# Design review: a minibinder for the SHIP1 SH2 domain

Target, the SH2 domain of mouse phosphatidylinositol 3,4,5-trisphosphate 5-phosphatase 1 (SHIP1): WNHGNITRSKAEELLSRAGKDGSFLVRASESIPRAYALCVLFRNCVYTYRILPNEDDKFTVQASEGVPMRFFTKLDQLIDFYKKENMGLVTHLQYPV

Starting binder, 94 residues: MSEAERQERLQLRAHRLQRRIDRYQEETAKIKIRRLRRAGASEEAVHAVRDELEQKQDKVDLVLNKAHAQGNWVDAVVTVKKTLAEAKADLAAQ

Backbone model:
Amino acid sequence: WNHGNITRSKAEELLSRAGKDGSFLVRASESIPRAYALCVLFRNCVYTYRILPNEDDKFTVQASEGVPMRFFTKLDQLIDFYKKENMGLVTHLQYPV
Amino acid sequence: MSEAERQERLQLRAHRLQRRIDRYQEETAKIKIRRLRRAGASEEAVHAVRDELEQKQDKVDLVLNKAHAQGNWVDAVVTVKKTLAEAKADLAAQ
């Protein structure tokens, strides 16, 4: 699911080809070190969430309003957490692309 | 049609407009970077162009994510229509 430095448009192409709700991938930020974007397909629409590092090199998703911030030491721990339903994404992560 | 169906159509429209915005903004960034490299500009200058692109993309993502959380896409469609016009104008100005 970690695609490195691909464009937003390429990520949308890959997710549209997969076509299933909960299809997801991660792409690297080209401008912010250790920042990523989490891209999730839901009802043929791609929703994108920024993953940002904090001062302690932990990752967080730029959360929806009203969702408490969660911090993860590793990116795969972040992905595993958001495989659970109702964690604040458009849908839970189901199918790595 | 029901209000739920209306919102689903607006959601689809907002995402289609976002894809169009992305194409214009990415092309503008490609042109700017090509010019900088031809001119022998620093990697800091190239990085600044990429940072500007990502900030613009993040703003549109937040608009759509908020509309989904609220279940109301009317203001999001208005905003992304304006953003699309700006993205077109920015590319045309290159």

The site spans the target's strand residues C45 to R50, its helix residues R8 and E12, and its S29 to I32 loop. Binder helix 1 runs from target Y47 toward target R8, helix 2 reaches from the loop across the strand, and helix 3 rests W73 against target Y47. Residues belong to the binder unless marked as the target's.

All structures and binding outcomes here are computed predictions, not measurements. Each design edits the running best, initially the starting binder, and its edits carry forward only if it takes that place.

## 1. H15→F + R50→K + T83→I

Carrying H15→F + R50→K + T83→I, the binder is predicted to attach about as firmly as before. F15 still lies against target C45 and Y47 but cannot make histidine's hydrogen bond to the target V46 backbone. K50 loses the salt bridge to target E30, and position 83 stays off the interface.

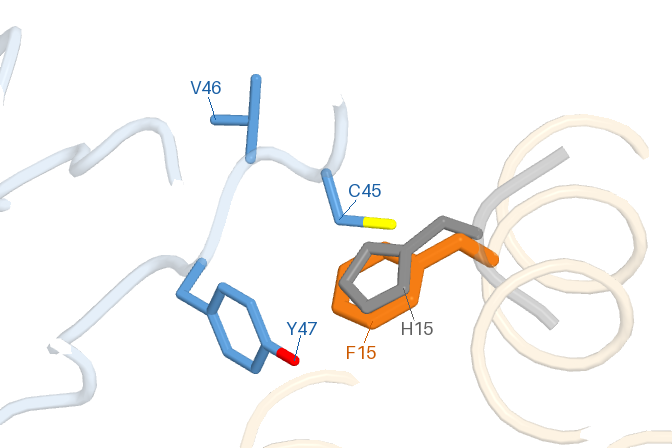
H15→F beside target C45, V46 and Y47, with the old side chain gray, the new one orange and target residues blue. Dashes in these pictures mark polar contacts in a single prediction; the discussion ignores those that don't recur across predictions.

## 2. E8→D + Q18→E + E54→I + L62→F

The predicted effect of E8→D + Q18→E + E54→I + L62→F is strongly unfavorable for binding. On helix 2, E54 hydrogen-bonds to target S29, S31 and the E30 backbone, and pairs with target R50. Isoleucine can do none of this, and H47 also lets go of target S31. These losses plausibly outweigh the new salt bridges from D8 to target R43 and E18 to target R8.

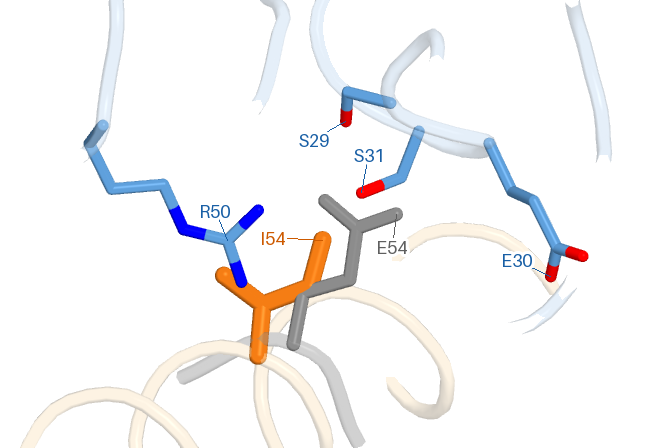
E54→I with target S29, E30, S31 and R50.

## 3. H15→F + E54→I + D61→N

Should the binder carry H15→F + E54→I + D61→N, its predicted affinity falls sharply. I54 trades the polar network for a nonpolar contact with target I32, while N61 gives up the salt bridge to target R8. As the edit shared with design 2, E54→I is the likeliest cause, though it is not isolated.

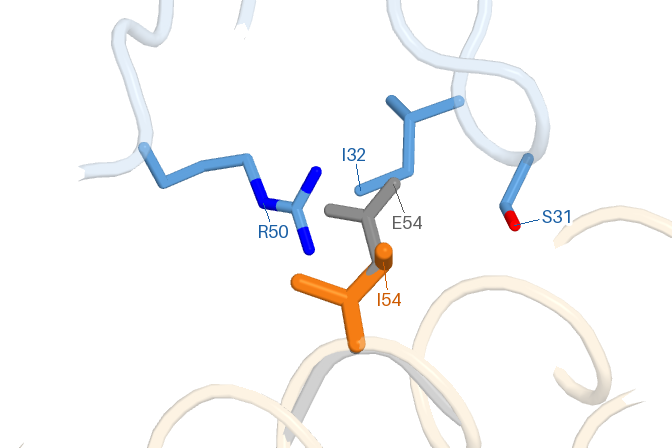
E54→I near target S31, I32 and R50, with the old binder laid onto the new pose.

## 4. Q11→R + H15→F

The Q11→R + H15→F variant gains predicted affinity and becomes the running best. On helix 1, R11 keeps glutamine's hydrogen bond to target Y47 and reaches the backbone of target F42 and R43, despite the latter's positive charge. F15 covers target C45, V46 and Y47, and E8 gains a salt bridge to target R43. Since F15 brings no evident gain in design 1, arginine's reach and extra hydrogen-bond donors may be responsible, alone or together with the ring.

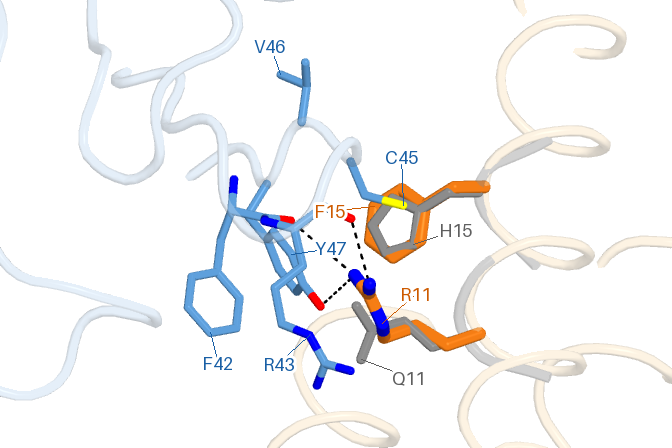
Q11→R + H15→F against target F42, R43, C45, V46 and Y47.

## 5. D22→Y + H47→R + R50→H + D61→V

D22→Y + H47→R + R50→H + D61→V leaves modelled binding essentially unchanged. Y22, H50 and V61 preserve packing against target R8, E30 and T48 respectively, but each drops a salt bridge. Q57 and D58 form new polar contacts with target R8, which may compensate.

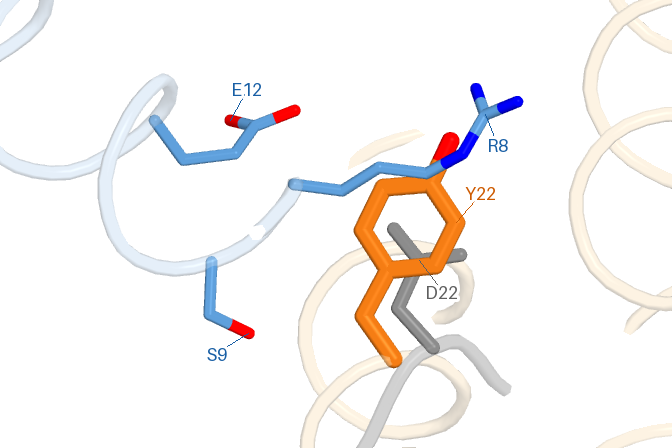
D22→Y beside target R8, S9 and E12.

## 6. E8→R + E54→D + H68→S

Should E8→R + E54→D + H68→S be adopted, the target is expected to be held about equally tightly. Binder position 8 loses its bridge to target R43, and the small S68 touches target Y47 but no longer target F42 or V90. The shorter D54 retains only a hydrogen bond to target S31. The contrast with isoleucine suggests that an acid engaging this loop can suffice even with less reach.

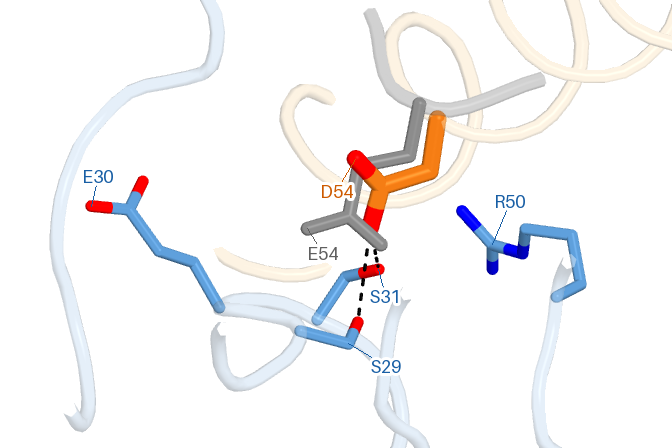
E54→D with target S29, E30, S31 and R50.

## 7. Q18→E + E26→H + Q57→I + W73→V

Carrying Q18→E + E26→H + Q57→I + W73→V, the binder attaches with much the same predicted firmness. E18 pairs with target R8 but sits near the like-charged target E12, so attraction and repulsion may cancel. H26 loses the hydrogen bond to target S9, I57 only grazes target R8, and V73 gives up a marginal contact.

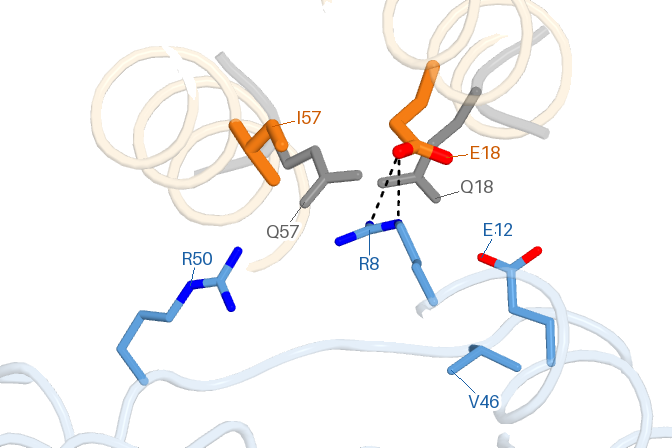
Q18→E + Q57→I among target R8, E12, V46 and R50.

## 8. Q18→R + H47→K + A48→I + Q57→E

For Q18→R + H47→K + A48→I + Q57→E, the computed effect on binding is roughly neutral. E57 adds a salt bridge to its packing against target R8, and K47 turns a glancing contact into a hydrogen bond with the target S31 backbone. R18 brings positive charge close to target R8, possibly offsetting both.

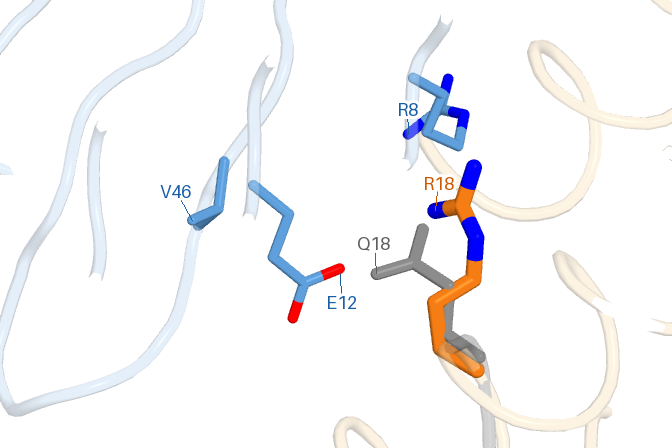
Q18→R near target R8, E12 and V46.

## 9. L12→I + E26→P + R50→L + H68→Y

Should the binder carry L12→I + E26→P + R50→L + H68→Y, its predicted affinity holds about steady. Y68 stays against target Y47 and V90, exchanging a hydrogen bond to the former for one to the latter's backbone. P26 loses target S9 and L50 loses the bridge to target E30, suggesting that neither contact is essential.

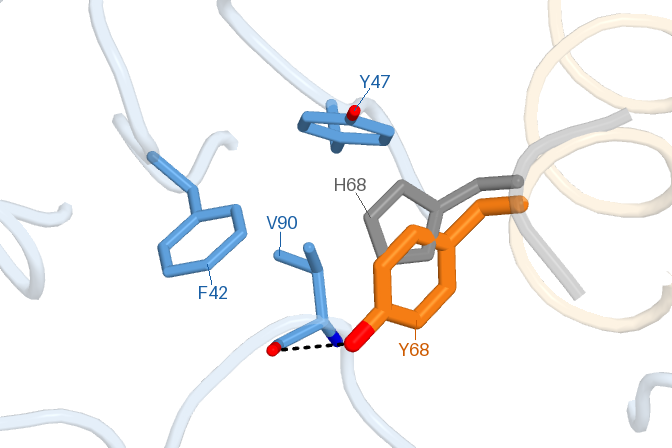
H68→Y against target F42, Y47 and V90.

## 10. R50→K + D61→N + Q70→R

The R50→K + D61→N + Q70→R variant gains predicted affinity and replaces design 4 as the running best. K50 keeps the bridge to target E30, N61 stays on target T48 without bridging to target R8, and R70 makes no lasting contact. The edited residues' contacts do not explain the gain. It may be indirect, since Q18 now hydrogen-bonds to target R8 and R19 pairs with target E12.

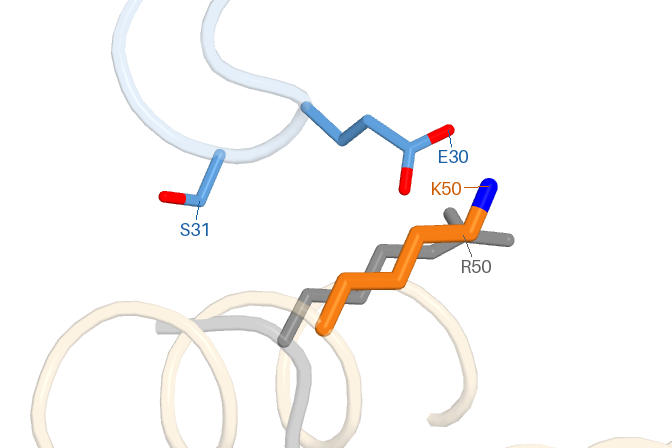
Binder R50→K beside target E30 and S31.

## 11. H47→Q + Q55→E + D58→N

H47→Q + Q55→E + D58→N leaves predicted binding about where it is. N58 exchanges its salt bridge with target R50 for packing there and a hydrogen bond to target Q62, while E55 takes over the bridge. Q47 shifts its hydrogen bond from the backbone of target S31 to that of target E30. With Q18 also releasing target R8, the trades appear to balance.

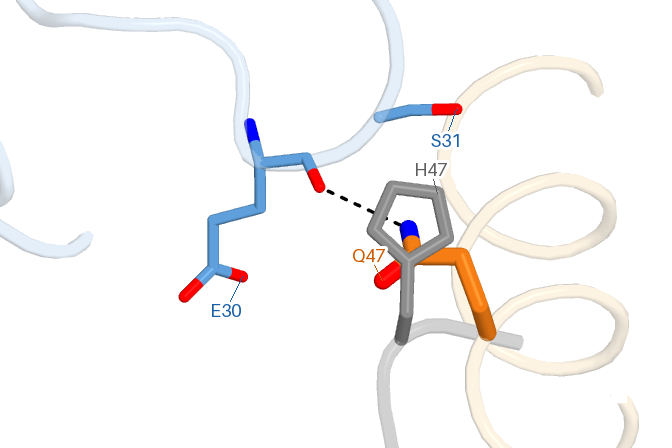
H47→Q beside target E30 and S31.

## 12. Q18→R + D22→F + H47→K + N61→D

With Q18→R + D22→F + H47→K + N61→D adopted, the modelled hold on the target is about equally tight. R18 pairs with target E12 but loses glutamine's hydrogen bond to target R8, and R19 releases target E12. The salt bridge to target R8 passes from position 22 to D61, while K47 keeps the bond to target S31. Charge pairs seem mostly to be relocated.

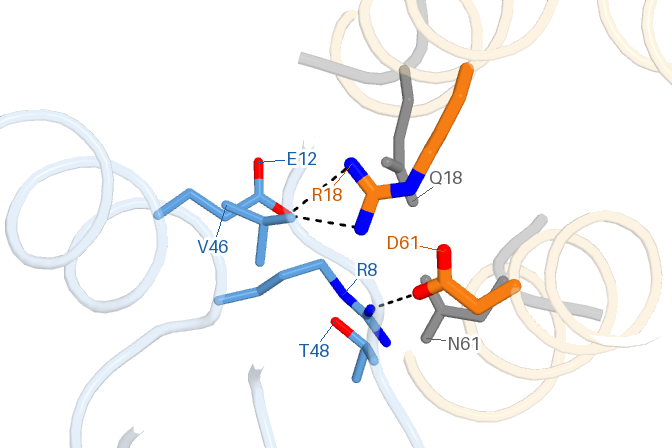
Q18→R + N61→D with target R8, E12, V46 and T48.

## 13. Q18→K + H47→M + D58→N + L91→F

Q18→K + H47→M + D58→N + L91→F strengthens predicted binding, and this design succeeds design 10 as the running best. K18 swaps a hydrogen bond to target R8 for a salt bridge to target E12, while E26 now pairs with target R8. M47 touches target S31 without histidine's hydrogen bond. N58 again rests on target R50 and bonds to target Q62, which L62 now also contacts. F91 is off the interface.

Better charge matching along the target helix may help, but designs 11 and 12 make some of these contacts without a gain, so no single edit earns the credit.

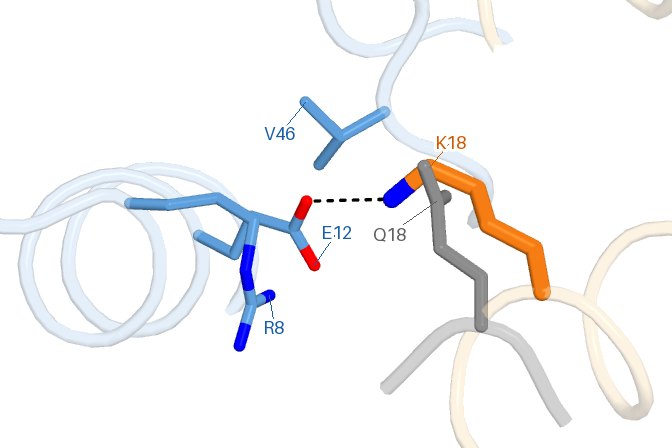
Q18→K near target R8, E12 and V46.

## 14. R11→M + L62→R

The computed effect of R11→M + L62→R is strongly unfavorable for binding. M11 lies against target R43 and C45 but loses the hydrogen bonds to target Y47 and the target R43 backbone. R62 leaves target Q62 and puts a positive charge near target R50. The salt bridges from E8, D22 and E26 also disappear. Either edit could drive the loss.

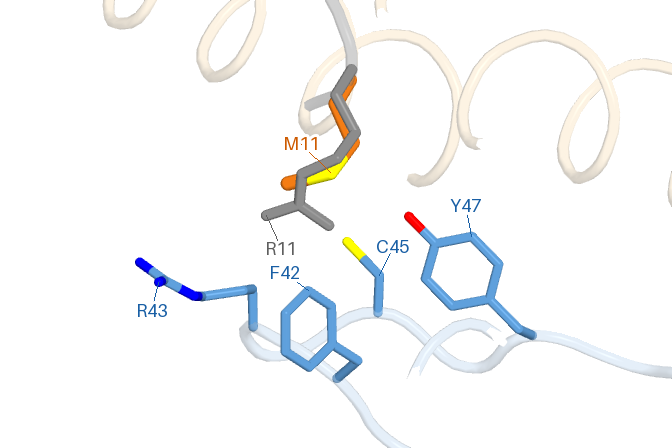
R11→M with target F42, R43, C45 and Y47.

## 15. E26→Q + M47→A + L62→E

Should the binder carry E26→Q + M47→A + L62→E, its expected affinity drops steeply. The edits remove the charge that pairs with target R8, trim the side chain on target S31, and replace the leucine against target Q62 with an acid. The complex cannot be modelled reliably, so no new contacts explain the result.

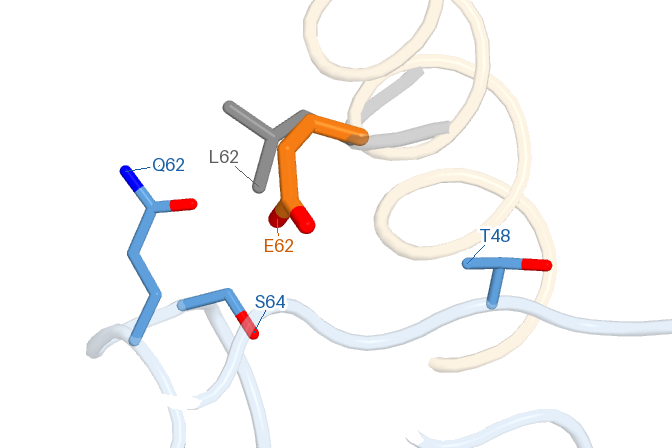
L62→E near target T48, Q62 and S64, with the variant laid onto the earlier design's pose.

## 16. E8→L + E54→N + N61→M + N65→F

The E8→L + E54→N + N61→M + N65→F variant is predicted to lose a great deal of affinity. It removes the acids facing target R43 and the target loop, and puts larger nonpolar groups beside target T48, whose backbone N65 hydrogen-bonds to in the running best. Lost polar contacts are a plausible cause, but the binder's placement is too uncertain to tell.

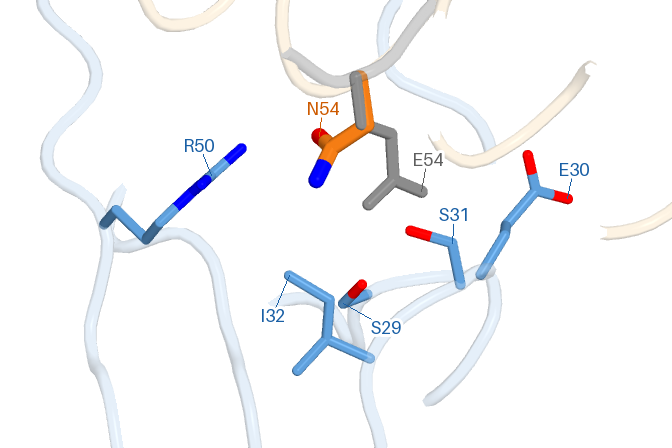
E54→N near target S29, E30, S31, I32 and R50, with the variant laid onto the earlier design's pose.

## The resulting binder

Design 13 is the overall best, with predicted binding far stronger than at the start. It combines the edits of designs 4, 10 and 13.

Final sequence: MSEAERQERLRLRAFRLKRRIDRYQEETAKIKIRRLRRAGASEEAVMAVKDELEQKQNKVNLVLNKAHARGNWVDAVVTVKKTLAEAKADFAAQ

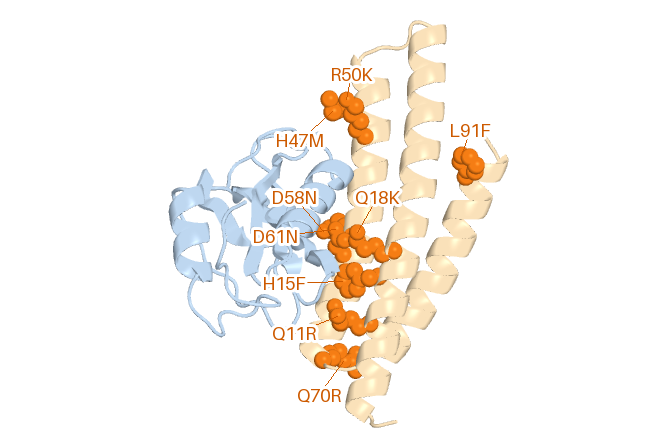
The whole final complex, with the target pale blue, the binder pale orange and side chains that differ from the start as orange spheres.

## What this target wants

The predictions favor two polar anchors: arginine at 11, bonding to target Y47 and the target R43 backbone, and an acid at 54 facing target S29 to S31. Both are inferences from combined edits.

Around target Y47, the favored design places the rings of F15, H68 and W73. Along the strand it uses uncharged side chains: N58 at target R50 and Q62, N61 and N65 at target T48, and L62 at target Q62. At the target helix it matches charges, with K18 facing target E12 and with D22 and E26 facing target R8. Positions 18, 22, 47, 50 and 57 each accept varied side chains.

The edits to avoid are isoleucine or asparagine at 54, methionine at 11, and charged or aromatic replacements for L62. Each appears only in designs predicted to bind far more weakly, though always alongside other edits.